Nanobody mutations at the interface with an Enterococcus DUF1033 protein

The target was a DUF1033 family protein from an unclassified Enterococcus, possibly a single domain of it.

Target sequence: MMYQVIEMYGDNEPWWFFEGWKDDIIDSHQFNNLADALLFYNRKLLELKSTHEIHKEHVGYLNAFWDHDDDRWCEECEDFLQQYFGLLLLKDGQVINLISNDNAPGLIANSKKYRCCKINYENNAQ

Starting nanobody (VHH): QVQLVESGGGLVQPGRSLRLSCAASGYSFSFLYMAWYRQAPGKQRELVASILLDGSTEYADSVKGRFTISRDNGKNTVYLQMNSLKPEDTAVYYCNVDLSDYWGQGTQVTVSS

Computed backbone of the complex, before any changes:
């Protein structure tokens, strides 16, 4: 049983998991047991909450942090894209199922489509 | 921010039972790890029981067979059923989620004749 605490930075909140999402990983730590993973995760969570203006949590130990002035110009979108830091806790490479220990799909699954910059990204369109 | 509210403590005679509850608020999802700790005057806080989201449990040796931890994931609530209470169980009982630094006020349990 393996737990990972992952930090990300890029164009997307960590819960979308678009194809190529691992390119946004900036740090990753592996743990053999839950207690060590949770202690590390909690330390990072506190650190990120204290250093960023905005924090949003998503079910499954998925977190986004951002600052209003942290954006990048996207030529494709002809607009600025908000940049996001992410913090994730994964079990055996998967998002933790908070409904009944993997008996049902617990989170939105991206069907391998790339996120269009700003259009319909929440609905897996484009 | 997580807020934890413990309840169900009281004064009871040895051999009696109590059931503690802890409601966790501030999140809309279930926690991976929930636990009960206790602290007697002048002593360090100690783990009493823990329960994972998959239902697996751990107990301190001093309470095995007498205490039962359970959880209601829909309510983000953890329970501690305490049977066959002894004077040595006297303490303030606190719940914890995900091994975090958040603590509530606790609930006093006093076992005395």
């Amino acid at each position: 049983m393996m737990y990972q605490v992952i930090e990300m930075y890029g164009d997307n909140e960590p819960w979308w998991f678009f194809e190529g999402w691992k390119d946004d990983i900036i740090d990753s730590h592996q743990f053999n047991n839950l207690a060590d993973a949770l202690l590390f995760y909690n330390r990072k969570l506190l650190e990120l909450k204290s250093t960023h203006e905005i924090h949003k949590e998503h079910v499954g130990y998925l977190n986004a942090f951002w600052d209003h002035d942290d954006d990048r110009w996207c030529e494709e979108c002809e607009d600025f894209l908000q940049q996001y830091f992410g913090l994730l806790l994964l079990k055996d490479g998967q998002v933790i199922n908070l409904i009944s220990n993997d008996n049902a799909p617990g989170l939105i699954a991206n069907s391998k489509k790339y996120r269009c910059c700003k259009i319909n990204y929440e609905n897996n369109a484009q | 921010q997580v807020q934890l509210v413990e309840s169900g403590g009281g004064l009871v005679q040895p051999g009696r039972s109590l059931r503690l509850s802890c409601a966790a608020s501030g999140y809309s999802f279930s926690f991976l790890y929930m636990a009960w700790y206790r602290q007697a005057p002048g002593k360090q806080r100690e783990l009493v029981a823990s329960i994972l989201l998959d239902g697996s449990t751990e107990y301190a040796d001093s309470v095995k067979g007498r205490f039962t931890i359970s959880r209601d994931n829909g309510k983000n609530t953890v329970y501690l059923q305490m049977n066959s209470l002894k004077p040595e169980d006297t303490a303030v009982y606190y719940c914890n989620v995900d091994l975090s630094d958040y603590w509530g006020q606790g609930t006093q349990v006093t076992v005395s004749s």

The site on the target combined a helical face (Leu34, Ala35, Leu38, Leu39, Asn42) with strand and loop residues, including Glu57 to Tyr61, Lys91, Ile96 and Asn97. Numbering is sequential along each chain and follows no antibody scheme. All structures and effects described here were computed, and none was confirmed by experiment. Each mutant was built on the current lead, the best nanobody up to that point, and compared with it.

D54G removed a CDR2 aspartate that had no consistent contact with the target. It was predicted to destabilize the complex greatly. The mutant could not be placed reliably on the target, a result the starting contacts did not explain.

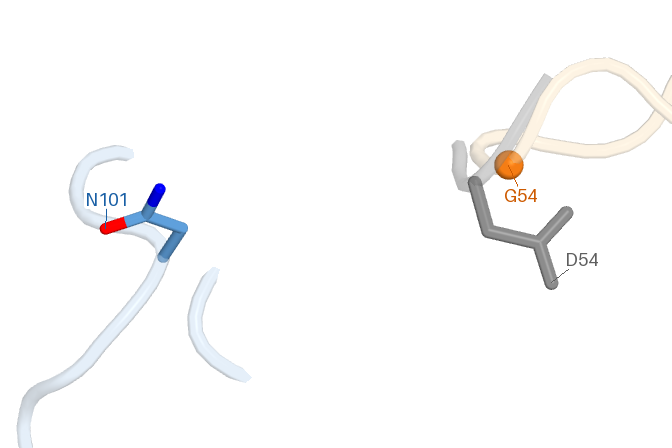
D54G near target Asn101, with the old side chain in gray, the new residue in orange and the target in blue. Throughout, dashed lines are the polar contacts of just the one model drawn; the text counts only contacts that most of the models share.

F31Y/L32I changed CDR1, where Phe31 grazed target Tyr61, and Leu32 lay against target Leu34, Tyr61 and Ile96 with a backbone hydrogen bond to Tyr61. The mutant was a better predicted binder and became the current lead. Tyr31 stayed peripheral, while Ile32 kept the leucine's contacts and added target Leu38. Its β-branched shape may have fitted this hydrophobic patch better, although the two mutations were not separated here.

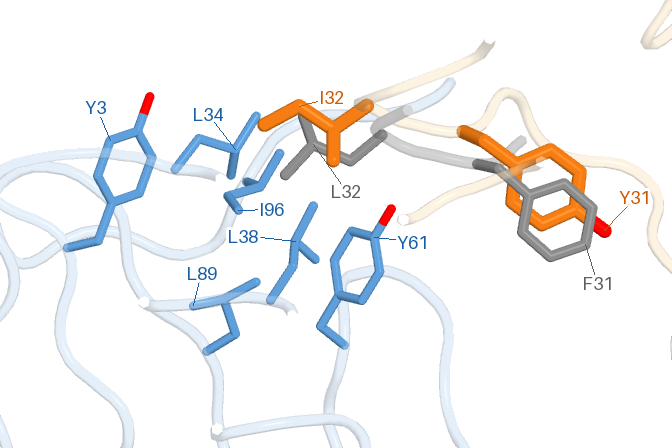
F31Y/L32I with target Leu34, Leu38, Tyr61 and Ile96.

D98Y replaced a CDR3 aspartate that rested on target Leu38 and Tyr61, hydrogen-bonded to Tyr61 and made a backbone hydrogen bond to target Asn42. It was expected to reduce affinity sharply. No dependable binding mode emerged, perhaps because the bulky ring could not reproduce the short carboxylate's bond to Tyr61.

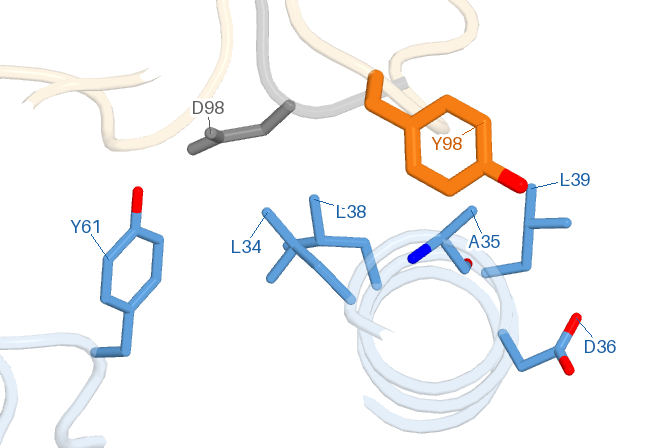
D98Y overlaid on the lead's pose, near target Leu34, Leu38 and Tyr61.

D98M/S100L altered the same aspartate along with CDR3 Ser100, which brushed target Asn42. The pair was predicted to be strongly deleterious. Met98 kept the packing and backbone bond and reached target Tyr41, but lost the hydrogen bond to Tyr61. Leu100 settled against Asn42, while binder Leu99 lost its backbone bond to that residue. The lost bonds may have outweighed the gains, which included new contacts from binder Phe29 and Ser30 to Tyr61.

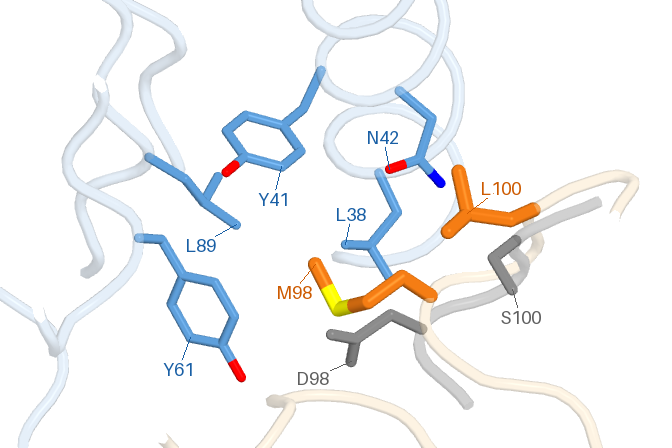
D98M/S100L with target Leu38, Tyr41, Asn42 and Tyr61.

Y27F/D98E took the hydroxyl from CDR1 Tyr27, which leaned on target Glu57, and lengthened the acid bonded to target Tyr61. Binding was predicted to weaken greatly, and the nanobody's position became uncertain. If Glu98 was responsible, keeping the charge was not enough without aspartate's shorter reach.

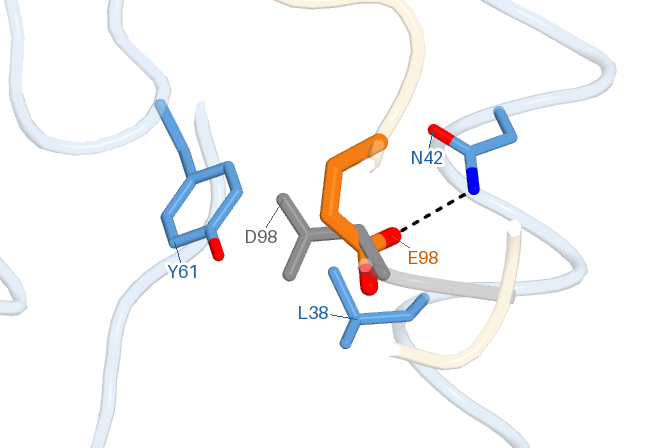
D98E with target Leu38, Asn42 and Tyr61.

S100N put an amide in place of the serine that skimmed target Asn42. It was predicted to be neutral and was not kept. Asn100 touched Asn42 just as lightly, as might be expected of a polar swap at the rim.

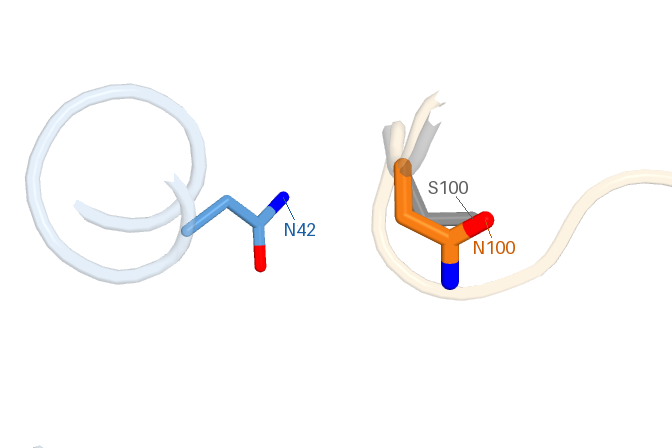
S100N beside target Asn42.

L53F/D98Y placed aromatic rings at CDR2 Leu53, which contacted target Leu98, and at the aspartate beside target Tyr61. This was a far poorer predicted binder, with no convincing pose. D98Y had done the same alone, so little could be learned about Phe53.

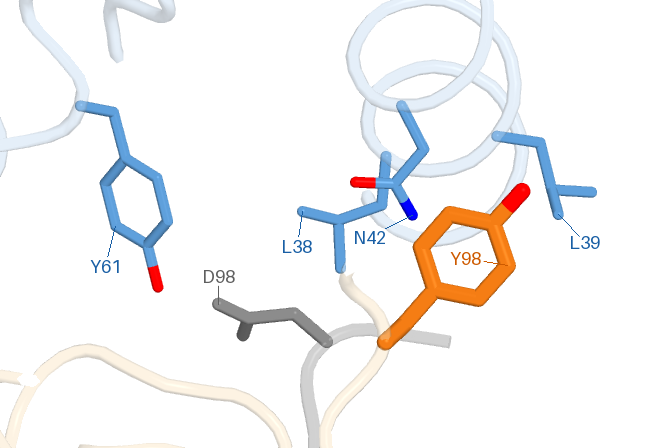
D98Y superimposed on the lead's pose, with target Leu38, Leu39, Asn42 and Tyr61.

Y27F/F29G changed two CDR1 aromatics: Tyr27, against target Glu57, and Phe29, against target Val59 and Leu98. The pair was expected to enhance affinity and was carried into the current lead. Phe27 now packed against target Tyr61, while Gly29 only grazed target Val59 and Asn97. A flexible glycine may have let the loop bring the two rings together, but neither mutation was tested alone.

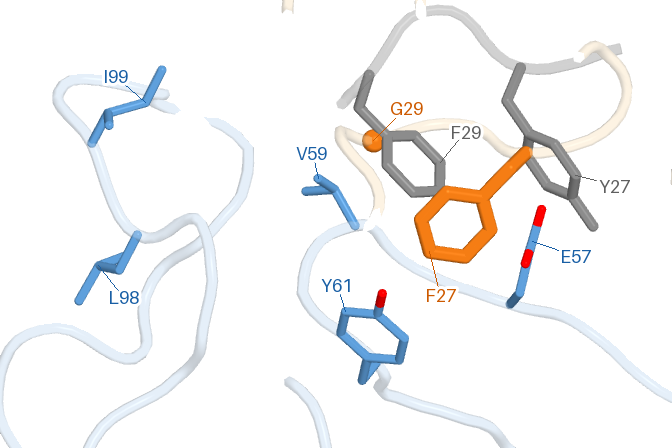
Y27F/F29G with target Glu57, Val59, Tyr61 and Leu98.

I32L/D98Y restored leucine where Ile32 met target Leu34, Leu38, Tyr61 and Ile96, and replaced the aspartate bonded to Tyr61. It was predicted to destabilize the complex severely. No reliable arrangement was found, and Tyr98 was probably sufficient cause.

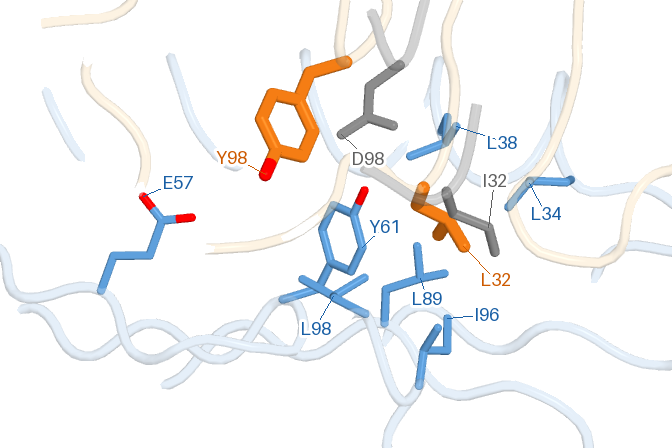
I32L/D98Y with target Leu34, Leu38, Tyr61 and Ile96.

S28R enlarged a CDR1 serine in light contact with target Glu57, His58 and Val59. A large loss of affinity was predicted. Arg28 merely brushed Glu57 and Val59 and formed no salt bridge, so the long, charged side chain may have been hard to accommodate while offering little in return.

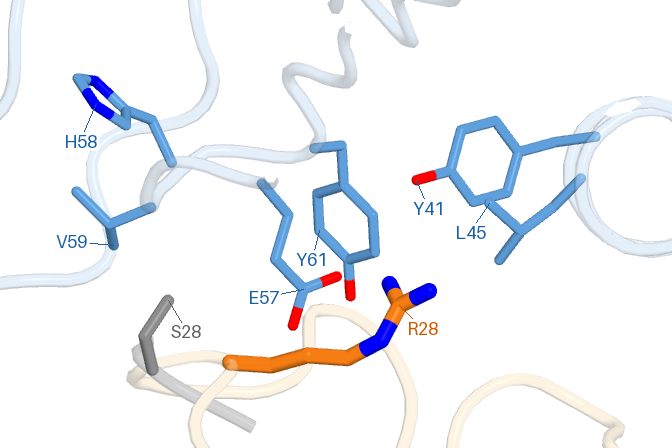
S28R near target Glu57, His58, Val59 and Tyr61.

I32L/D98K changed the isoleucine on the target's hydrophobic patch and reversed the charge of the aspartate beside target Leu38 and Tyr61. The combination was predicted to be highly deleterious and gave no trustworthy pose. Lysine's amine cannot accept a hydrogen bond as a carboxylate does, which may have contributed.

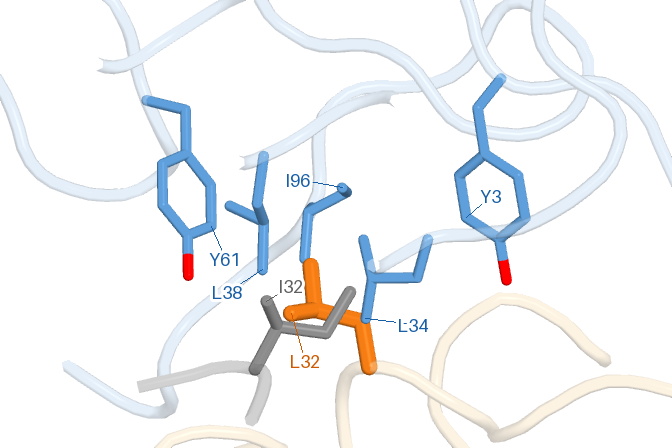
I32L among target Leu34, Leu38, Tyr61 and Ile96.

G26E/Y33H altered CDR1 at Gly26, which skimmed target Glu57, and Tyr33, which rested on target Leu38. Predicted binding was much weaker, and the orientation was unresolved. Repulsion from Glu57 and poorer cover of Leu38 by the smaller, more polar histidine were both plausible causes.

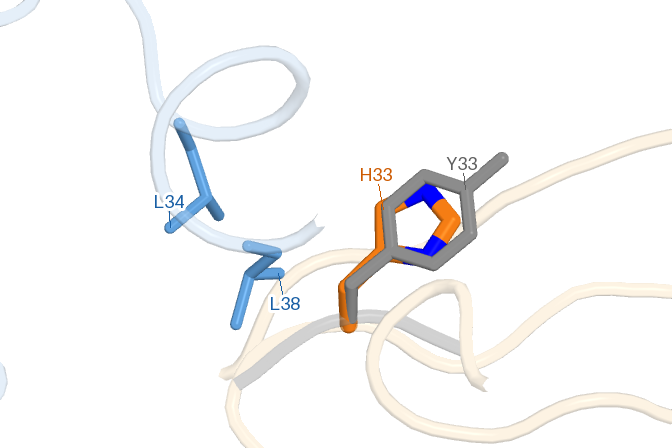
Y33H beside target Leu34 and Leu38.

L52F/D98Y enlarged CDR2 Leu52, which lay on target Leu34, together with the aspartate bonded to target Tyr61. Affinity was expected to fall steeply. As with the other Tyr98 mutants, no clear binding mode appeared, which masked any effect of Phe52.

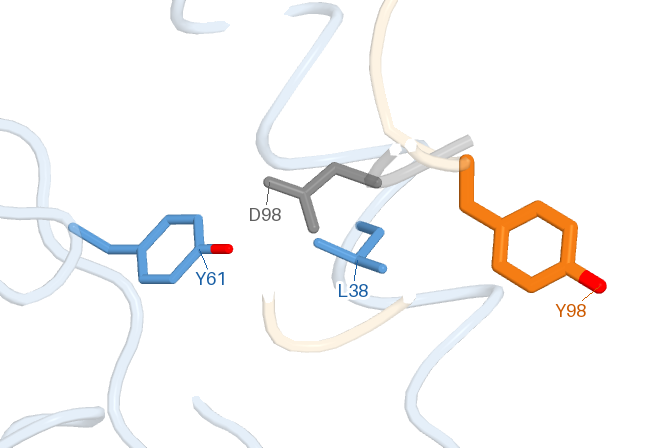
D98Y laid onto the lead's pose, beside target Leu38 and Tyr61.

S28Y/Y31F replaced the serine lightly touching target Glu57, His58 and Val59, and the tyrosine grazing target Tyr61. Predicted binding was essentially unchanged, and the current lead stayed. Tyr28 gained packing against Val59 and Phe31 remained peripheral, so the effects were either small or cancelled each other.

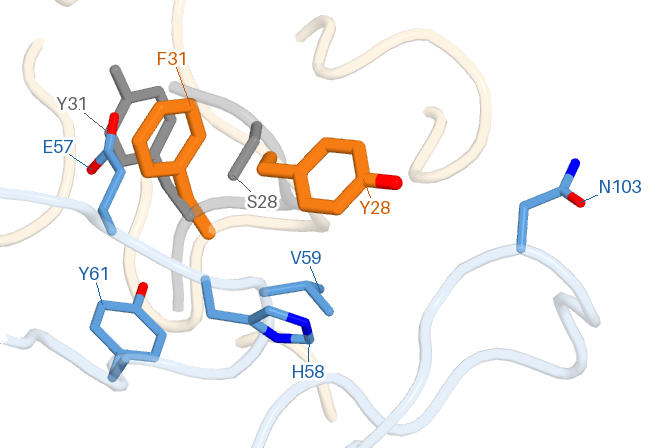
S28Y/Y31F with target Glu57, His58, Val59 and Tyr61.

Y31F alone restored the original phenylalanine at the edge of target Tyr61. It was predicted to stabilize the complex and gave the new current lead. Phe31 still made little contact, but binder Phe27 now packed against target Gly60, and binder Ser28 hydrogen-bonded to that glycine's backbone. Binder Leu99 lost its contact with target Leu39 and its backbone bond to target Asn42. The benefit probably came indirectly through the seating of CDR1, and Tyr28 appeared to have offset it in the previous mutant.

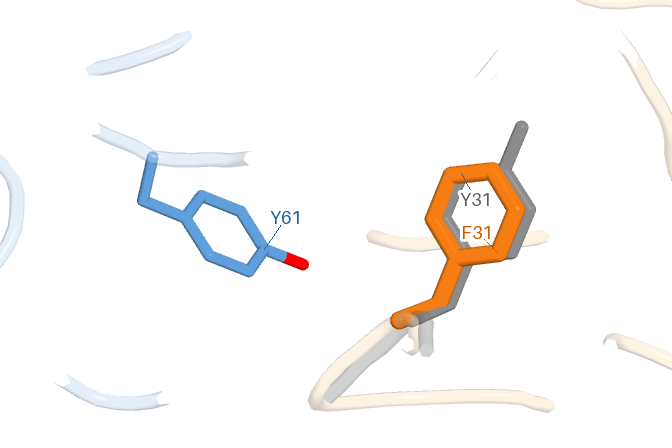
Y31F beside target Tyr61.

S28G/L99R removed the serine, now hydrogen-bonded to target Glu57 and the backbone of target Val59 and Gly60, and changed CDR3 Leu99, which sat on target Ala35 and Leu38. The mutant was a much poorer predicted binder and could not be positioned with confidence. Loss of the hydroxyl, a charge on a nonpolar surface, or both could have been responsible.

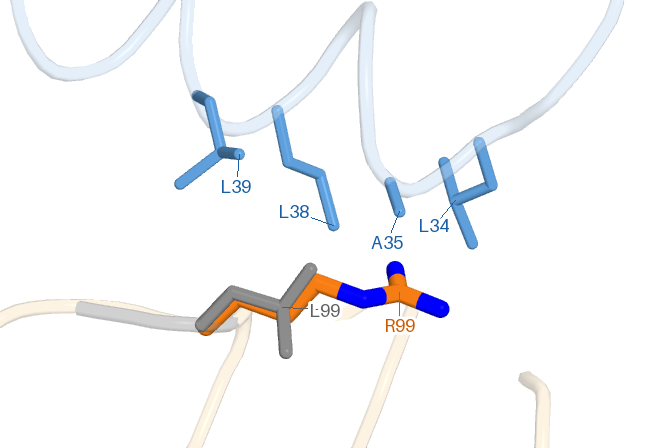
L99R overlaid on the lead's pose, with target Leu34, Ala35, Leu38 and Leu39.

F31Y/I32M changed the phenylalanine near target Tyr61 and the isoleucine against target Leu34, Leu38, Tyr61 and Ile96. It was predicted to weaken binding. Tyr31 stayed peripheral, and Met32, like the original leucine, missed Leu38 while keeping the other contacts. Because Tyr31 was already disfavored in this background, methionine's share was uncertain.

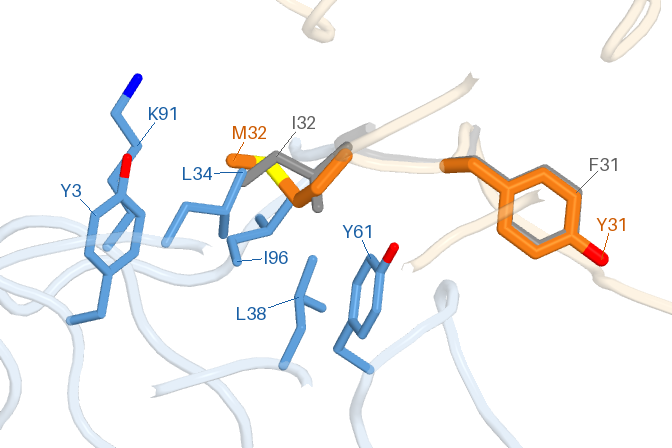
F31Y/I32M with target Leu34, Leu38, Tyr61 and Ile96.

S30A/I32H altered CDR1 Ser30, which made a backbone hydrogen bond to target Asn97, and the isoleucine on the hydrophobic patch. It was expected to reduce affinity greatly, and no credible pose remained. A polar imidazole among aliphatic side chains seemed the likelier cause, since alanine can retain a backbone bond, but the mutations were not separated.

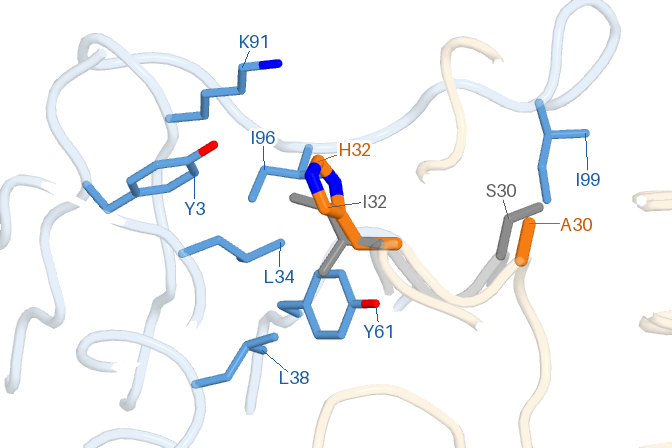
S30A/I32H with target Leu34, Leu38, Tyr61 and Ile96.

The best design overall carried Y27F/F29G/L32I, with position 31 back at phenylalanine. It was a far better predicted binder than the starting nanobody, and its interface was modelled with confidence.

Final sequence: QVQLVESGGGLVQPGRSLRLSCAASGFSGSFIYMAWYRQAPGKQRELVASILLDGSTEYADSVKGRFTISRDNGKNTVYLQMNSLKPEDTAVYYCNVDLSDYWGQGTQVTVSS

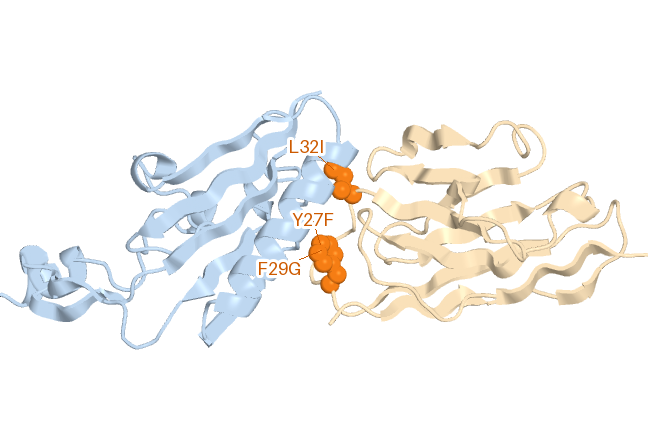
The final complex, with the target in pale blue, the nanobody in pale orange and the changes Y27F/F29G/L32I as orange spheres.

The predictions favored a binder that covered target Leu34, Leu38, Tyr61 and Ile96 with hydrophobic side chains. On the nanobody, Ile32 reached all four, supported along the helix by Tyr33, Leu52 and Leu99. A short acid was favored at binder position 98 for its hydrogen bond to target Tyr61, and every mutant that replaced it, even with glutamate, was a far poorer predicted binder. Binder Asp54 formed a salt bridge with target Lys91 in the final model, a possible reason to keep it. Along target Glu57 to Tyr61, the preferred CDR1 combined aromatic Phe27, a small hydrogen-bonding Ser28, Gly29 and Phe31, while binder position 100 tolerated serine or asparagine. The predictions argued against arginine at binder position 28 and glycine at 54 and, less certainly because the mutations came in pairs, against an acid at 26 or polar and charged replacements at 32, 33 and 99.